The surface this antibody Fv covers is a helix with acidic and hydrophobic side chains, the strand leading into it and a neighboring loop. It belongs to a bacterial response regulatory domain-containing protein.

Target sequence: MPIVADANRPAVLRVLVYSSDSDTRRQVTMALGKHPHPDLPPFEYLEVATAPVVIEQLDAGGIDLVILDGEAAPTGGLGLAKQLKDEIASCPPILVLTARADDAWLANWSRAEAAVSHPIDPFRLTEAVTGLLRRPAA

Starting heavy chain (HC) and light chain (LC) variable domains: VH: EVQLQQSGAELVRAGSSVKMSCKASGYTFTRYSMNWVKQRPGQGLEWIGYITASTGYTKYNEKFKGKTTLTVDKSSSTAYMQLRSLTSEDSAVYFCARLSDEAEYGSFAYWGQGTTLTVSS VL: DISMTQGTSSLSARLGDRVTISCRASQDIDKAVNWYQQKPDGTVSLLIYYTSELESGVPSRFSGSGSGTDYSLTISTLEQEDIATYFCQQAETFPYTFGGGTKLEIK

Predicted starting complex, target first:
């Protein structure tokens, strides 16, 4: 099982991608593709441009991974990550896109599980995402 | 075709409660939230809140906490809004509304026809 | 809360006129503005989302523009069926908020 938890394997993994910039969202979805790892189900993407829609989608459930652009404006992905971790009881894993490679401390502040810097490197993003989704059960 | 059919007009006395409905069709009810919007006569629109049809989670505009309760019945694809302790300030048209299919921009693409509530003293 | 101000509550214009309706946000909402039309019978429909994107089925005489705090809806050539009240709405933060509306009339 690509997810080491005991849960039934889903037919797809739903990945939410938040940025105010459509090019950033497209770079993420193109970098990961439909099948980023043979041990994982295919990905289905939900692109979101505004923070309220992110919150609503997580309230609705069924999101397996959240990718938040830390450079989104005016609502940045780091502040949104912290809000989601504070307010959503069963918050899915969060990966933040940071402005610089040295900004991993900002992921800690936001309580995001992973960080990848701009510009988006497909190999680094795929490694981080698959690392989150293939984690052992706690 | 997405359709939101709301219950009929209500005339109720101050101090009572009312429950109105919004029956959804033409889409998978559990994949979307149902939003509610208030319009007082000759005034603008106020967002009340939403309920997620899948999980029943609610988010309210702070102005409407304590006044409103949102619920859903998945088996009938129907959302409900209950208003309590009614006053003349609650006299309004109430809409249910759903975000667009591409929910990404927070825009309400589908609206019910509205339910008129009149609160008498 | 982000307040949305439509400075004109009522606007009269002639058939064929170019009409512009303004909306101002109390803070930067970076294009997260949607526009709605409410016909006299009370029917509400989405016209424009995310500042300038035309909803499917909406006539091309409608357009939207703006940035930062200042946004507008334009009807290039006013038609009889455009008699309605127009609302802007911000989607940048909860609670969603609407402008007070601009009632458009034919003179």
């Amino acid at each position: 099982m690509p997810i080491v938890a005991d849960a039934n394997r889903p037919a797809v993994l739903r990945v939410l991608v938040y940025s105010s910039d459509s090019d950033t969202r497209r770079q993420v979805t193109m970098a990961l593709g439909k099948h980023p790892h043979p041990d994982l189900p295919p990905f289905e993407y939900l692109e979101v441009a505004t923070a309220p829609v992110v919150i609503e989608q997580l309230d609705a459930g069924g999101i397996d991974l959240v990718i938040l652009d830390g450079e989104a404006a005016p609502t940045g992905g780091l502040g949104l990550a912290k809000q989601l971790k504070d307010e959503i009881a069963s918050c899915p894993p969060i990966l933040v896109l940071t402005a610089r490679a040295d900004d991993a401390w900002l992921a800690n502040w936001s309580r995001a599980e992973a960080a990848v810097s701009h510009p988006i490197d497909p190999f680094r993003l795929t490694e981080a995402v698959t690392g989150l989704l293939r984690r052992p059960a706690a | 075709e997405v359709q939101l059919q709301q219950s009929g007009a209500e005339l109720v006395r101050a101090g009572s409660s009312v429950k109105m409905s919004c029956k959804a069709s033409g889409y998978t009810f559990t994949r979307y939230s149902m939003n509610w919007v208030k319009q007082r006569p000759g005034q603008g629109l106020e967002w009340i809140g939403y309920i997620t049809a899948s999980t029943g989670y609610t988010k309210y505009n702070e102005k409407f906490k304590g006044k409103t309760t949102l619920t859903v019945d998945k088996s009938s694809s129907t959302a409900y809004m209950q208003l309590r302790s009614l006053t003349s300030e609650d006299s309004a048209v109430y809409f249910c509304a759903r975000l667009s299919d591409e929910a990404e921009y927070g825009s309400f693409a589908y609206w019910g026809q509205g339910t008129t509530l009149t609160v008498s003293s | 809360d982000i307040s949305m101000t439509q400075g004109t509550s009522s606007l009269s214009a002639r058939l064929g006129d170019r009409v512009t309706i303004s909306c101002r946000a109390s803070q930067d909402i970076d294009k997260a503005v949607n526009w709605y039309q409410q016909k006299p019978d009370g029917t509400v429909s989405l016209l424009i989302y995310y500042t300038s994107e035309l909803e499917s089925g909406v006539p091309s005489r409608f357009s939207g523009s703006g940035s930062g705090t200042d946004y507008s809806l334009t009807i290039s050539t006013l038609e009889q069926e455009d008699i309605a009240t127009y609302f802007c709405q911000q989607a940048e933060t909860f609670p969603y908020t609407f402008g007070g509306g601009t009632k458009l009339e034919i003179k």

Numbering is sequential along each chain, and residues marked HC or LC are the binder's. However believable they seem, the structures and binding effects described here are computed, not measured. Each variant is built on and compared with the incumbent, the best design so far.

What happens on swapping LC phenylalanine 94 to leucine, where the CDR-L3 ring rests on the target's Pro52 and Ile55? The variant ranks about the same and is set aside. Leucine keeps Pro52 but loses Ile55, and the backbone of LC Ala91 loses its hydrogen bond to target Thr50. A new salt bridge from HC Lys59 to target Asp59 may compensate.

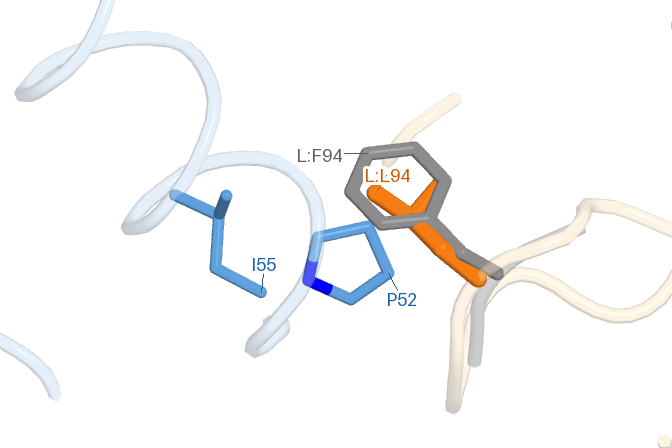
LC phenylalanine 94 (gray) to leucine (orange), with target Pro52 and Ile55 (blue). The close-ups each come from a single predicted structure, whose polar contacts are dashed; only those that persist from model to model count as bonds in the text.

How do HC serine 33 to alanine, LC aspartate 30 to methionine and LC glutamate 92 to valine fare together? On the target, the serine hydrogen-bonds to Glu56, the aspartate grazes Ser20, Ala73 and Pro74, and the glutamate touches Pro74 and hydrogen-bonds to Thr75. The set is predicted to be neutral and is not kept. Those hydrogen bonds vanish while methionine settles against Ala73 and Pro74, perhaps an even trade of polar for nonpolar contact.

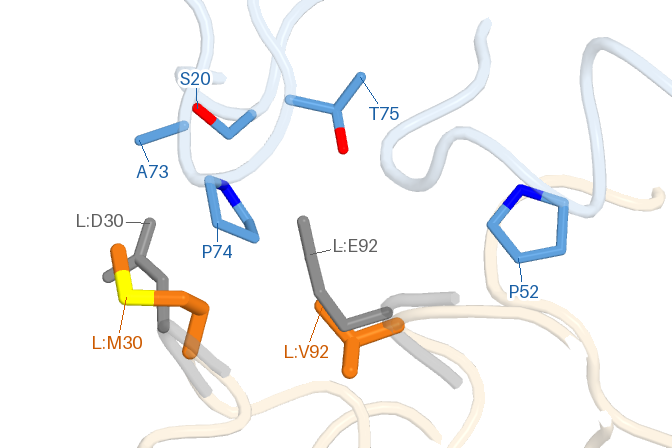
LC glutamate 92 to valine and aspartate 30 to methionine, with target Ala73, Pro74 and Thr75.

What follows from HC alanine 103 to isoleucine, at a CDR-H3 position that only just reaches target Val53? Predicted affinity increases, and this variant becomes the incumbent. Isoleucine lies against the target's Leu46, Val53 and Gln57. The larger side chain probably buries more surface between strand and helix, outweighing the lost hydrogen bond from LC Ala91 to target Thr50.

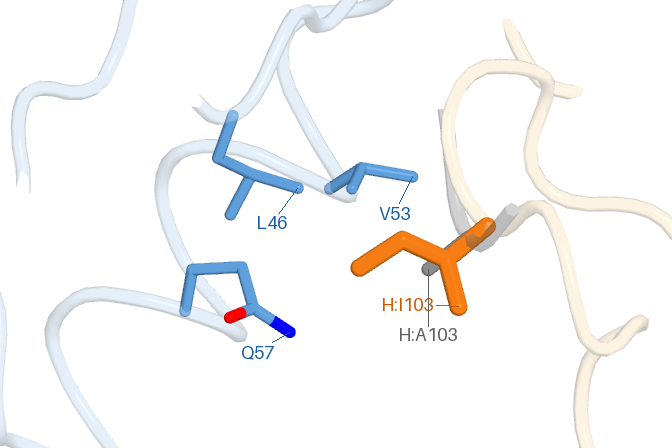
HC alanine 103 to isoleucine, with target Leu46, Val53 and Gln57.

What does LC glutamate 92 to tyrosine do, given the glutamate's contact with target Pro74 and hydrogen bonds to Thr75? Predicted affinity is essentially unchanged, so the incumbent stays. The ring merely brushes the target's Ala51, Pro52, Ala73 and Pro74, suggesting that the glutamate's hydrogen bonds bring little net benefit.

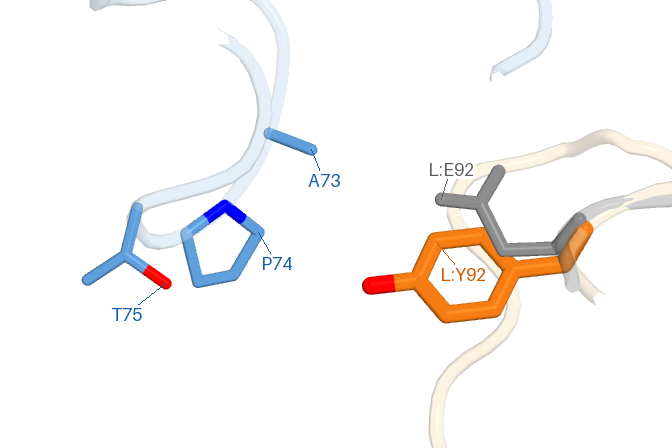
LC glutamate 92 to tyrosine, with target Ala73, Pro74 and Thr75.

Where does a variant with HC tyrosine 105 to threonine, LC threonine 93 to glutamate and LC tyrosine 96 to phenylalanine rank? The tyrosines rest on target Ala49 and Pro52 respectively, and the threonine skims Pro52 and Thr75. It ranks far worse. Phenylalanine retains Pro52, but HC Thr105 hardly reaches Ala49, HC Ile103 loses target Val53 and Gln57, and HC Arg31 nears the like-charged target Arg14. Loosened CDR-H3 packing may be responsible, though no single swap can be blamed.

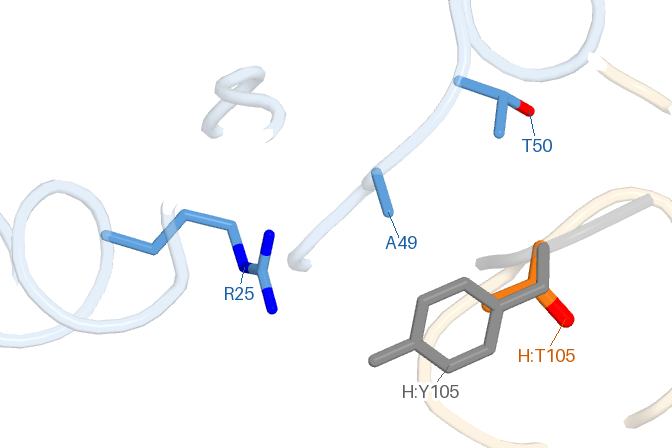
HC tyrosine 105 to threonine, with target Arg25, Ala49 and Thr50.

What is the effect of HC glycine 106 to aspartate, where CDR-H3 passes lightly over target Thr50 and Val53? The swap is predicted to be strongly deleterious. No reliable binding arrangement emerges, so contacts cannot explain the result.

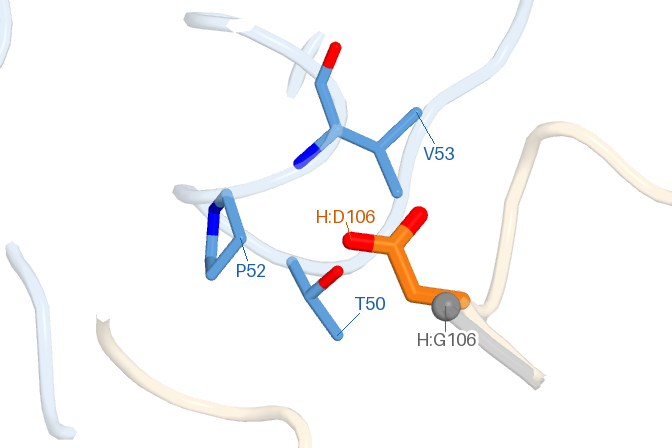
HC glycine 106 to aspartate, laid onto the incumbent's pose, with target Thr50, Pro52 and Val53.

How does the design respond to HC threonine 52 to glutamine, HC tyrosine 105 to tryptophan and LC phenylalanine 94 to leucine? On the target, the threonine meets Asp59 and Ala60, the tyrosine Ala49, and the phenylalanine Pro52 and Ile55. Predicted affinity decreases sharply, and the binder cannot be placed with confidence. Since the leucine alone is neutral, suspicion falls on the bulkier HC residues.

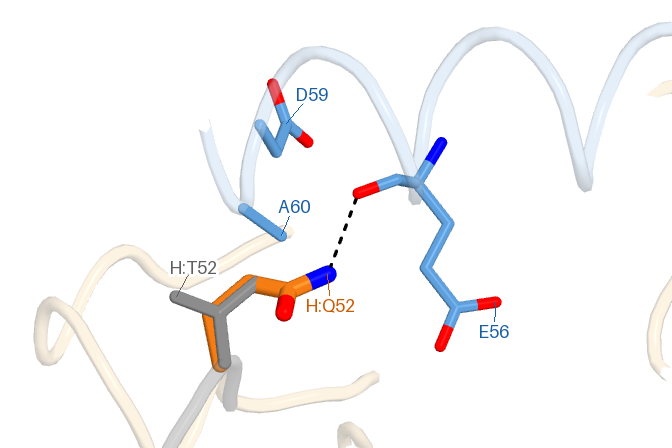
HC threonine 52 to glutamine, with target Glu56, Asp59 and Ala60.

What comes of HC tyrosine 50 to methionine, LC glutamate 92 to leucine and LC tyrosine 96 to isoleucine? The HC tyrosine lies on target Glu56 and hydrogen-bonds to Asp59, the glutamate engages Pro74 and Thr75, and the LC tyrosine covers Pro52. This variant ranks far worse and yields no trustworthy pose. Removing aromatic rings from the target helix is a plausible but unconfirmed cause.

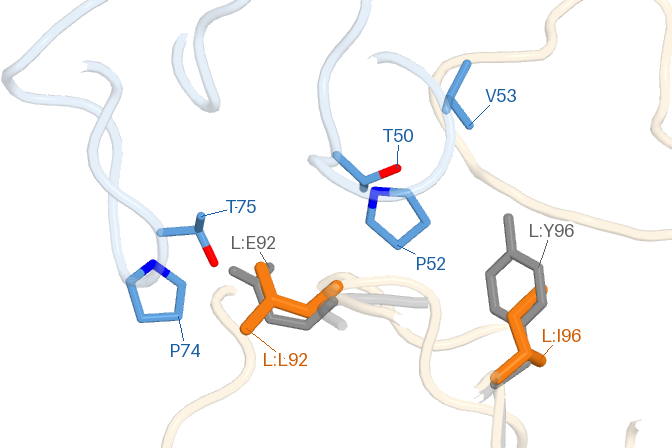
LC glutamate 92 to leucine and tyrosine 96 to isoleucine, laid onto the incumbent's pose, with target Pro52, Pro74 and Thr75.

What about combining HC tyrosine 57 to asparagine, HC glycine 106 to aspartate and LC aspartate 30 to serine? Beforehand, the tyrosine leans on target Asp59, the glycine grazes Thr50 and Val53, and the LC aspartate touches Pro74. The combination ranks better, and all three swaps are carried forward. HC Asn57 and LC Ser30 hydrogen-bond to the target backbone at Asp59 and Ala73 respectively. HC Asp106 hydrogen-bonds to target Thr50 and sits against Val53, while HC Glu104 trades target Val48 for Arg25. Because HC Asp106 alone ranks far worse, its value apparently depends on its companions. Removing the LC acid may offset adding one near an acidic target.

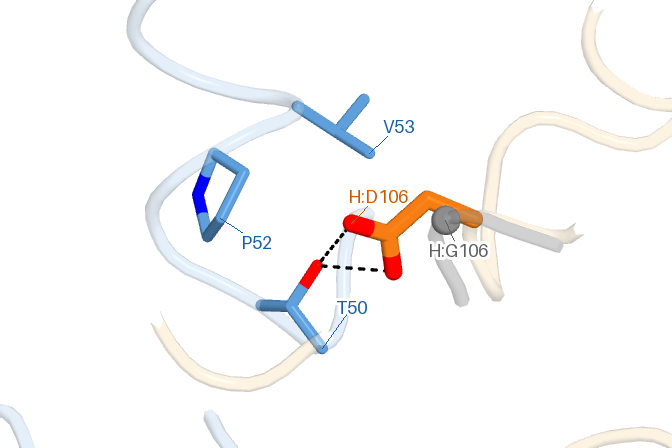
HC glycine 106 to aspartate, with target Thr50, Pro52 and Val53.

Does swapping LC tyrosine 96 to valine matter, with the ring lying against target Pro52? Predicted affinity decreases greatly. Valine makes no lasting target contact, and HC Asp106 loses its hydrogen bond to target Thr50 and sits near the like-charged Glu56. The ring likely both covers the proline and helps position CDR-H3.

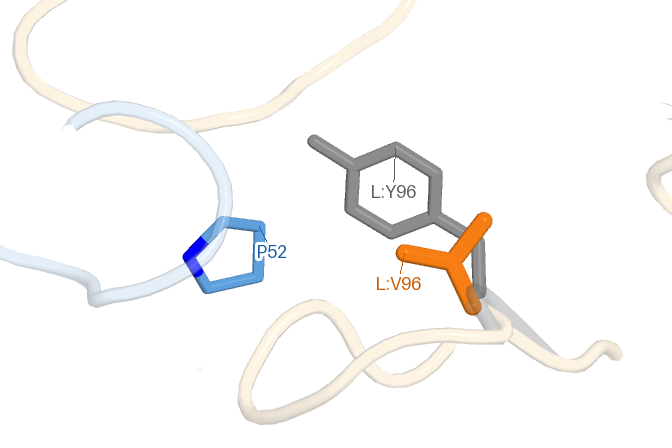
LC tyrosine 96 to valine, with target Pro52.

How does HC lysine 59 to histidine compare, at a CDR-H2 site in faint contact with target Ile55 and Glu87? The ranking hardly moves, and lysine stays. Histidine is similarly aloof from the target's Ile55, Asp59 and Glu87, consistent with a peripheral position.

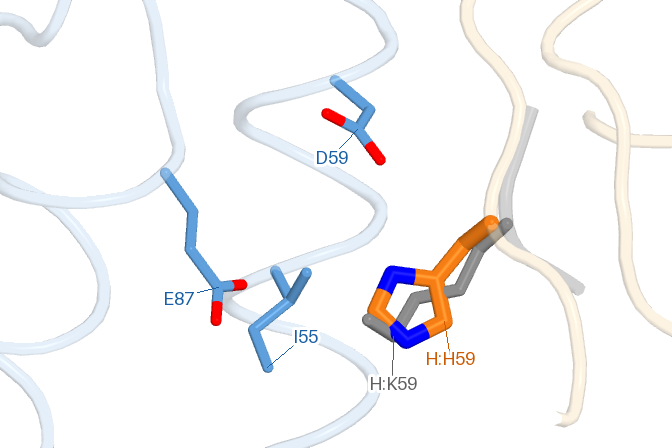
HC lysine 59 to histidine, with target Ile55, Asp59 and Glu87.

What results from LC glutamate 92 to alanine, when the glutamate touches target Pro74 and hydrogen-bonds to Thr75? The swap is predicted to be beneficial and joins the incumbent. Alanine keeps Pro74 without the hydrogen bond, and LC Ser30 now nestles against target Ala73. Tyrosine also removes the charge, yet is neutral in an earlier background, so small size may be part of the advantage.

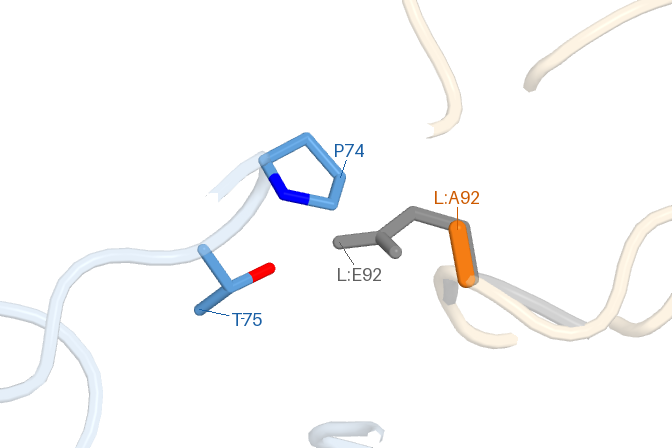
LC glutamate 92 to alanine, with target Pro74 and Thr75.

What do HC serine 54 to lysine, HC tyrosine 105 to methionine and LC serine 30 to tryptophan do jointly? The HC serine hydrogen-bonds to the backbone of target Ala60, the tyrosine covers Ala49, and the LC serine meets Ala73. The variant ranks far worse, and the binder shifts. Tryptophan spreads over Ala73 and Pro74, but the Ala60 bond and Ala49 contact disappear, and HC Ile103 leaves target Val53 and Gln57. These losses probably dominate, whichever swap causes them.

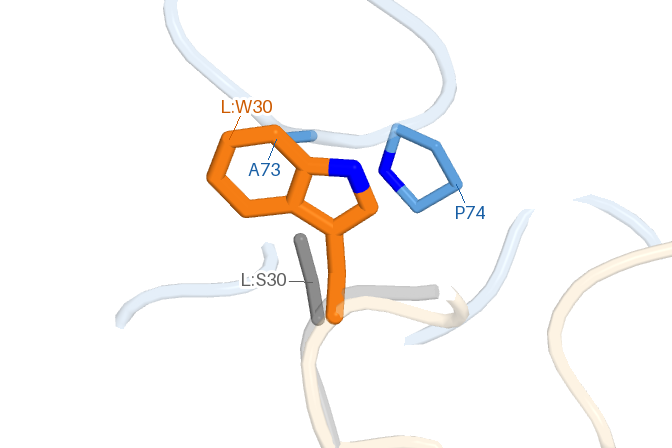
LC serine 30 to tryptophan, with target Ala73 and Pro74.

How does predicted affinity respond to HC tyrosine 50 to arginine, HC aspartate 106 to threonine and LC threonine 93 to proline? On the target, the tyrosine engages Glu56 and Asp59, the aspartate holds Thr50 and Val53, and the threonine skims Pro52 and Thr75. Predicted affinity decreases, although arginine forms salt bridges with Glu56 and Asp59 and proline reaches Pro74. HC Thr106 lacks the Thr50 hydrogen bond, and HC Ser33, Thr52 and Ser54 each lose contact along the helix, which may cost more than the charge pairing returns.

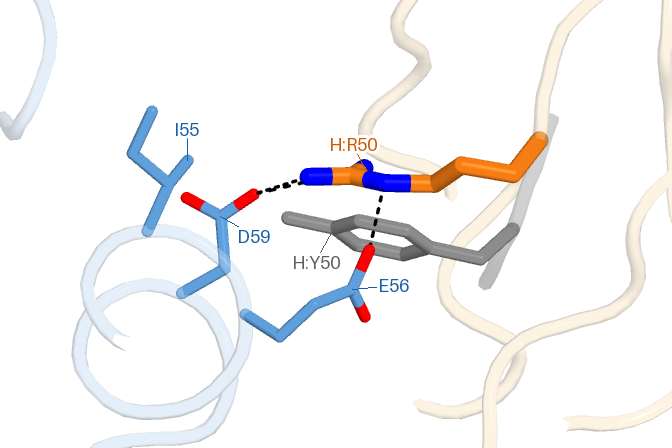
HC tyrosine 50 to arginine, with target Ile55, Glu56 and Asp59.

What happens with LC phenylalanine 94 to tryptophan, over target Pro52 and Ile55? It ranks worse. Tryptophan keeps both partners, but HC Ile103 loses target Val53, and LC Ser30 exchanges packing against target Ala73 for a hydrogen bond to its backbone. The larger ring may nudge the interface, though the contacts give no clear explanation.

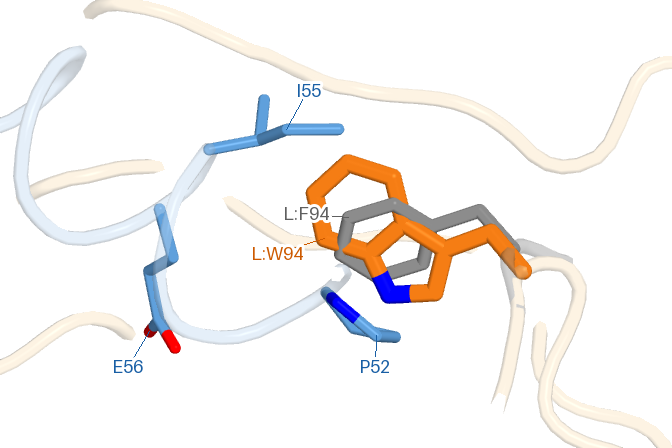
LC phenylalanine 94 to tryptophan, with target Pro52, Ile55 and Glu56.

What does HC glutamate 104 to asparagine do in CDR-H3? The glutamate forms a salt bridge with target Arg25, lies against the like-charged target Glu47 and shares a backbone-to-backbone hydrogen bond with target Ala49. The swap is predicted to be strongly deleterious, so glutamate stays. Asparagine keeps only the backbone bond, and HC Ile103 loses target Val53. The pairing with Arg25 and the longer side chain's packing are probably worth more than any relief from repulsion by Glu47.

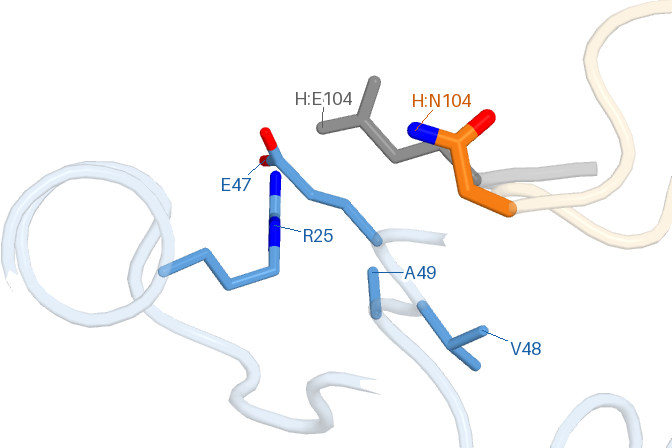
HC glutamate 104 to asparagine, with target Arg25, Glu47, Val48 and Ala49.

How does LC phenylalanine 94 to leucine fare in the present incumbent, where the ring still spans target Pro52 and Ile55? It is again predicted to be neutral, and phenylalanine stays. Leucine gives up Ile55 and HC Ile103 loses target Val53. Possibly in compensation, HC Lys59 forms a salt bridge with target Asp59 and HC Tyr50 hydrogen-bonds to the backbone of target Glu56.

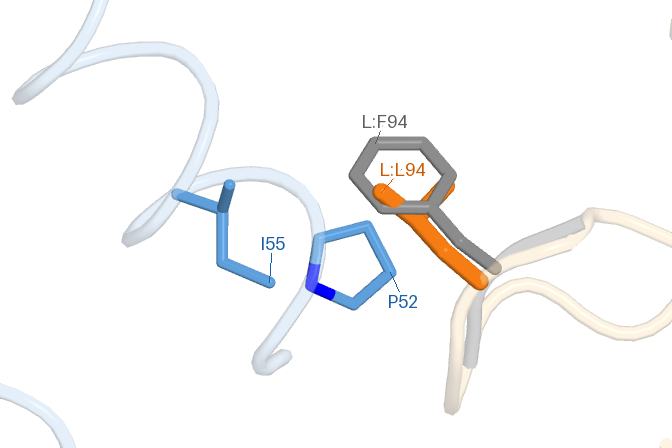
LC phenylalanine 94 to leucine, with target Pro52 and Ile55.

The best design overall carries HC Asn57, Ile103 and Asp106 with LC Ser30 and Ala92. It ranks far better than the start, and its interface is predicted with confidence.

Its sequence is: VH: EVQLQQSGAELVRAGSSVKMSCKASGYTFTRYSMNWVKQRPGQGLEWIGYITASTGNTKYNEKFKGKTTLTVDKSSSTAYMQLRSLTSEDSAVYFCARLSDEIEYDSFAYWGQGTTLTVSS VL: DISMTQGTSSLSARLGDRVTISCRASQDISKAVNWYQQKPDGTVSLLIYYTSELESGVPSRFSGSGSGTDYSLTISTLEQEDIATYFCQQAATFPYTFGGGTKLEIK

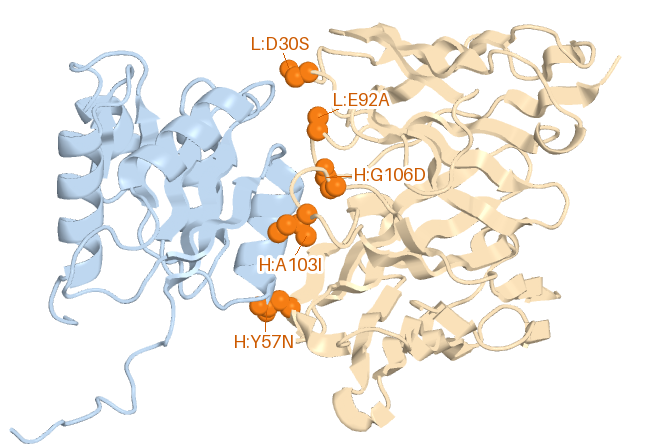
The whole final complex, with the target pale blue, the binder pale orange and side chains that differ from the start as orange spheres.

The predictions favor a binder whose CDR-H3 fits closely where the target's strand turns into the helix. That means a sizable hydrophobic residue at HC 103 against Val53 and Gln57, glutamate at HC 104 paired with Arg25, and probably tyrosine at HC 105 over Ala49. Aspartate at HC 106, bonded to target Thr50, is favored only in company with HC Asn57 and LC Ser30.

Along the helix, the predictions favor tyrosine at LC 96 and phenylalanine or leucine at LC 94 over target Pro52, with HC Tyr50 and compact polar CDR-H2 residues around target Glu56, Asp59 and Ala60. Small residues at LC 30 and 92 suit the target's Ala73 and Pro74. The swaps to avoid are valine at LC 96, tryptophan at LC 94, asparagine at HC 104 and aspartate at HC 106 on its own. Replacing HC Tyr50 or Tyr105 and enlarging HC Thr52 or Ser54 also look unfavorable, though that evidence comes only from combined swaps.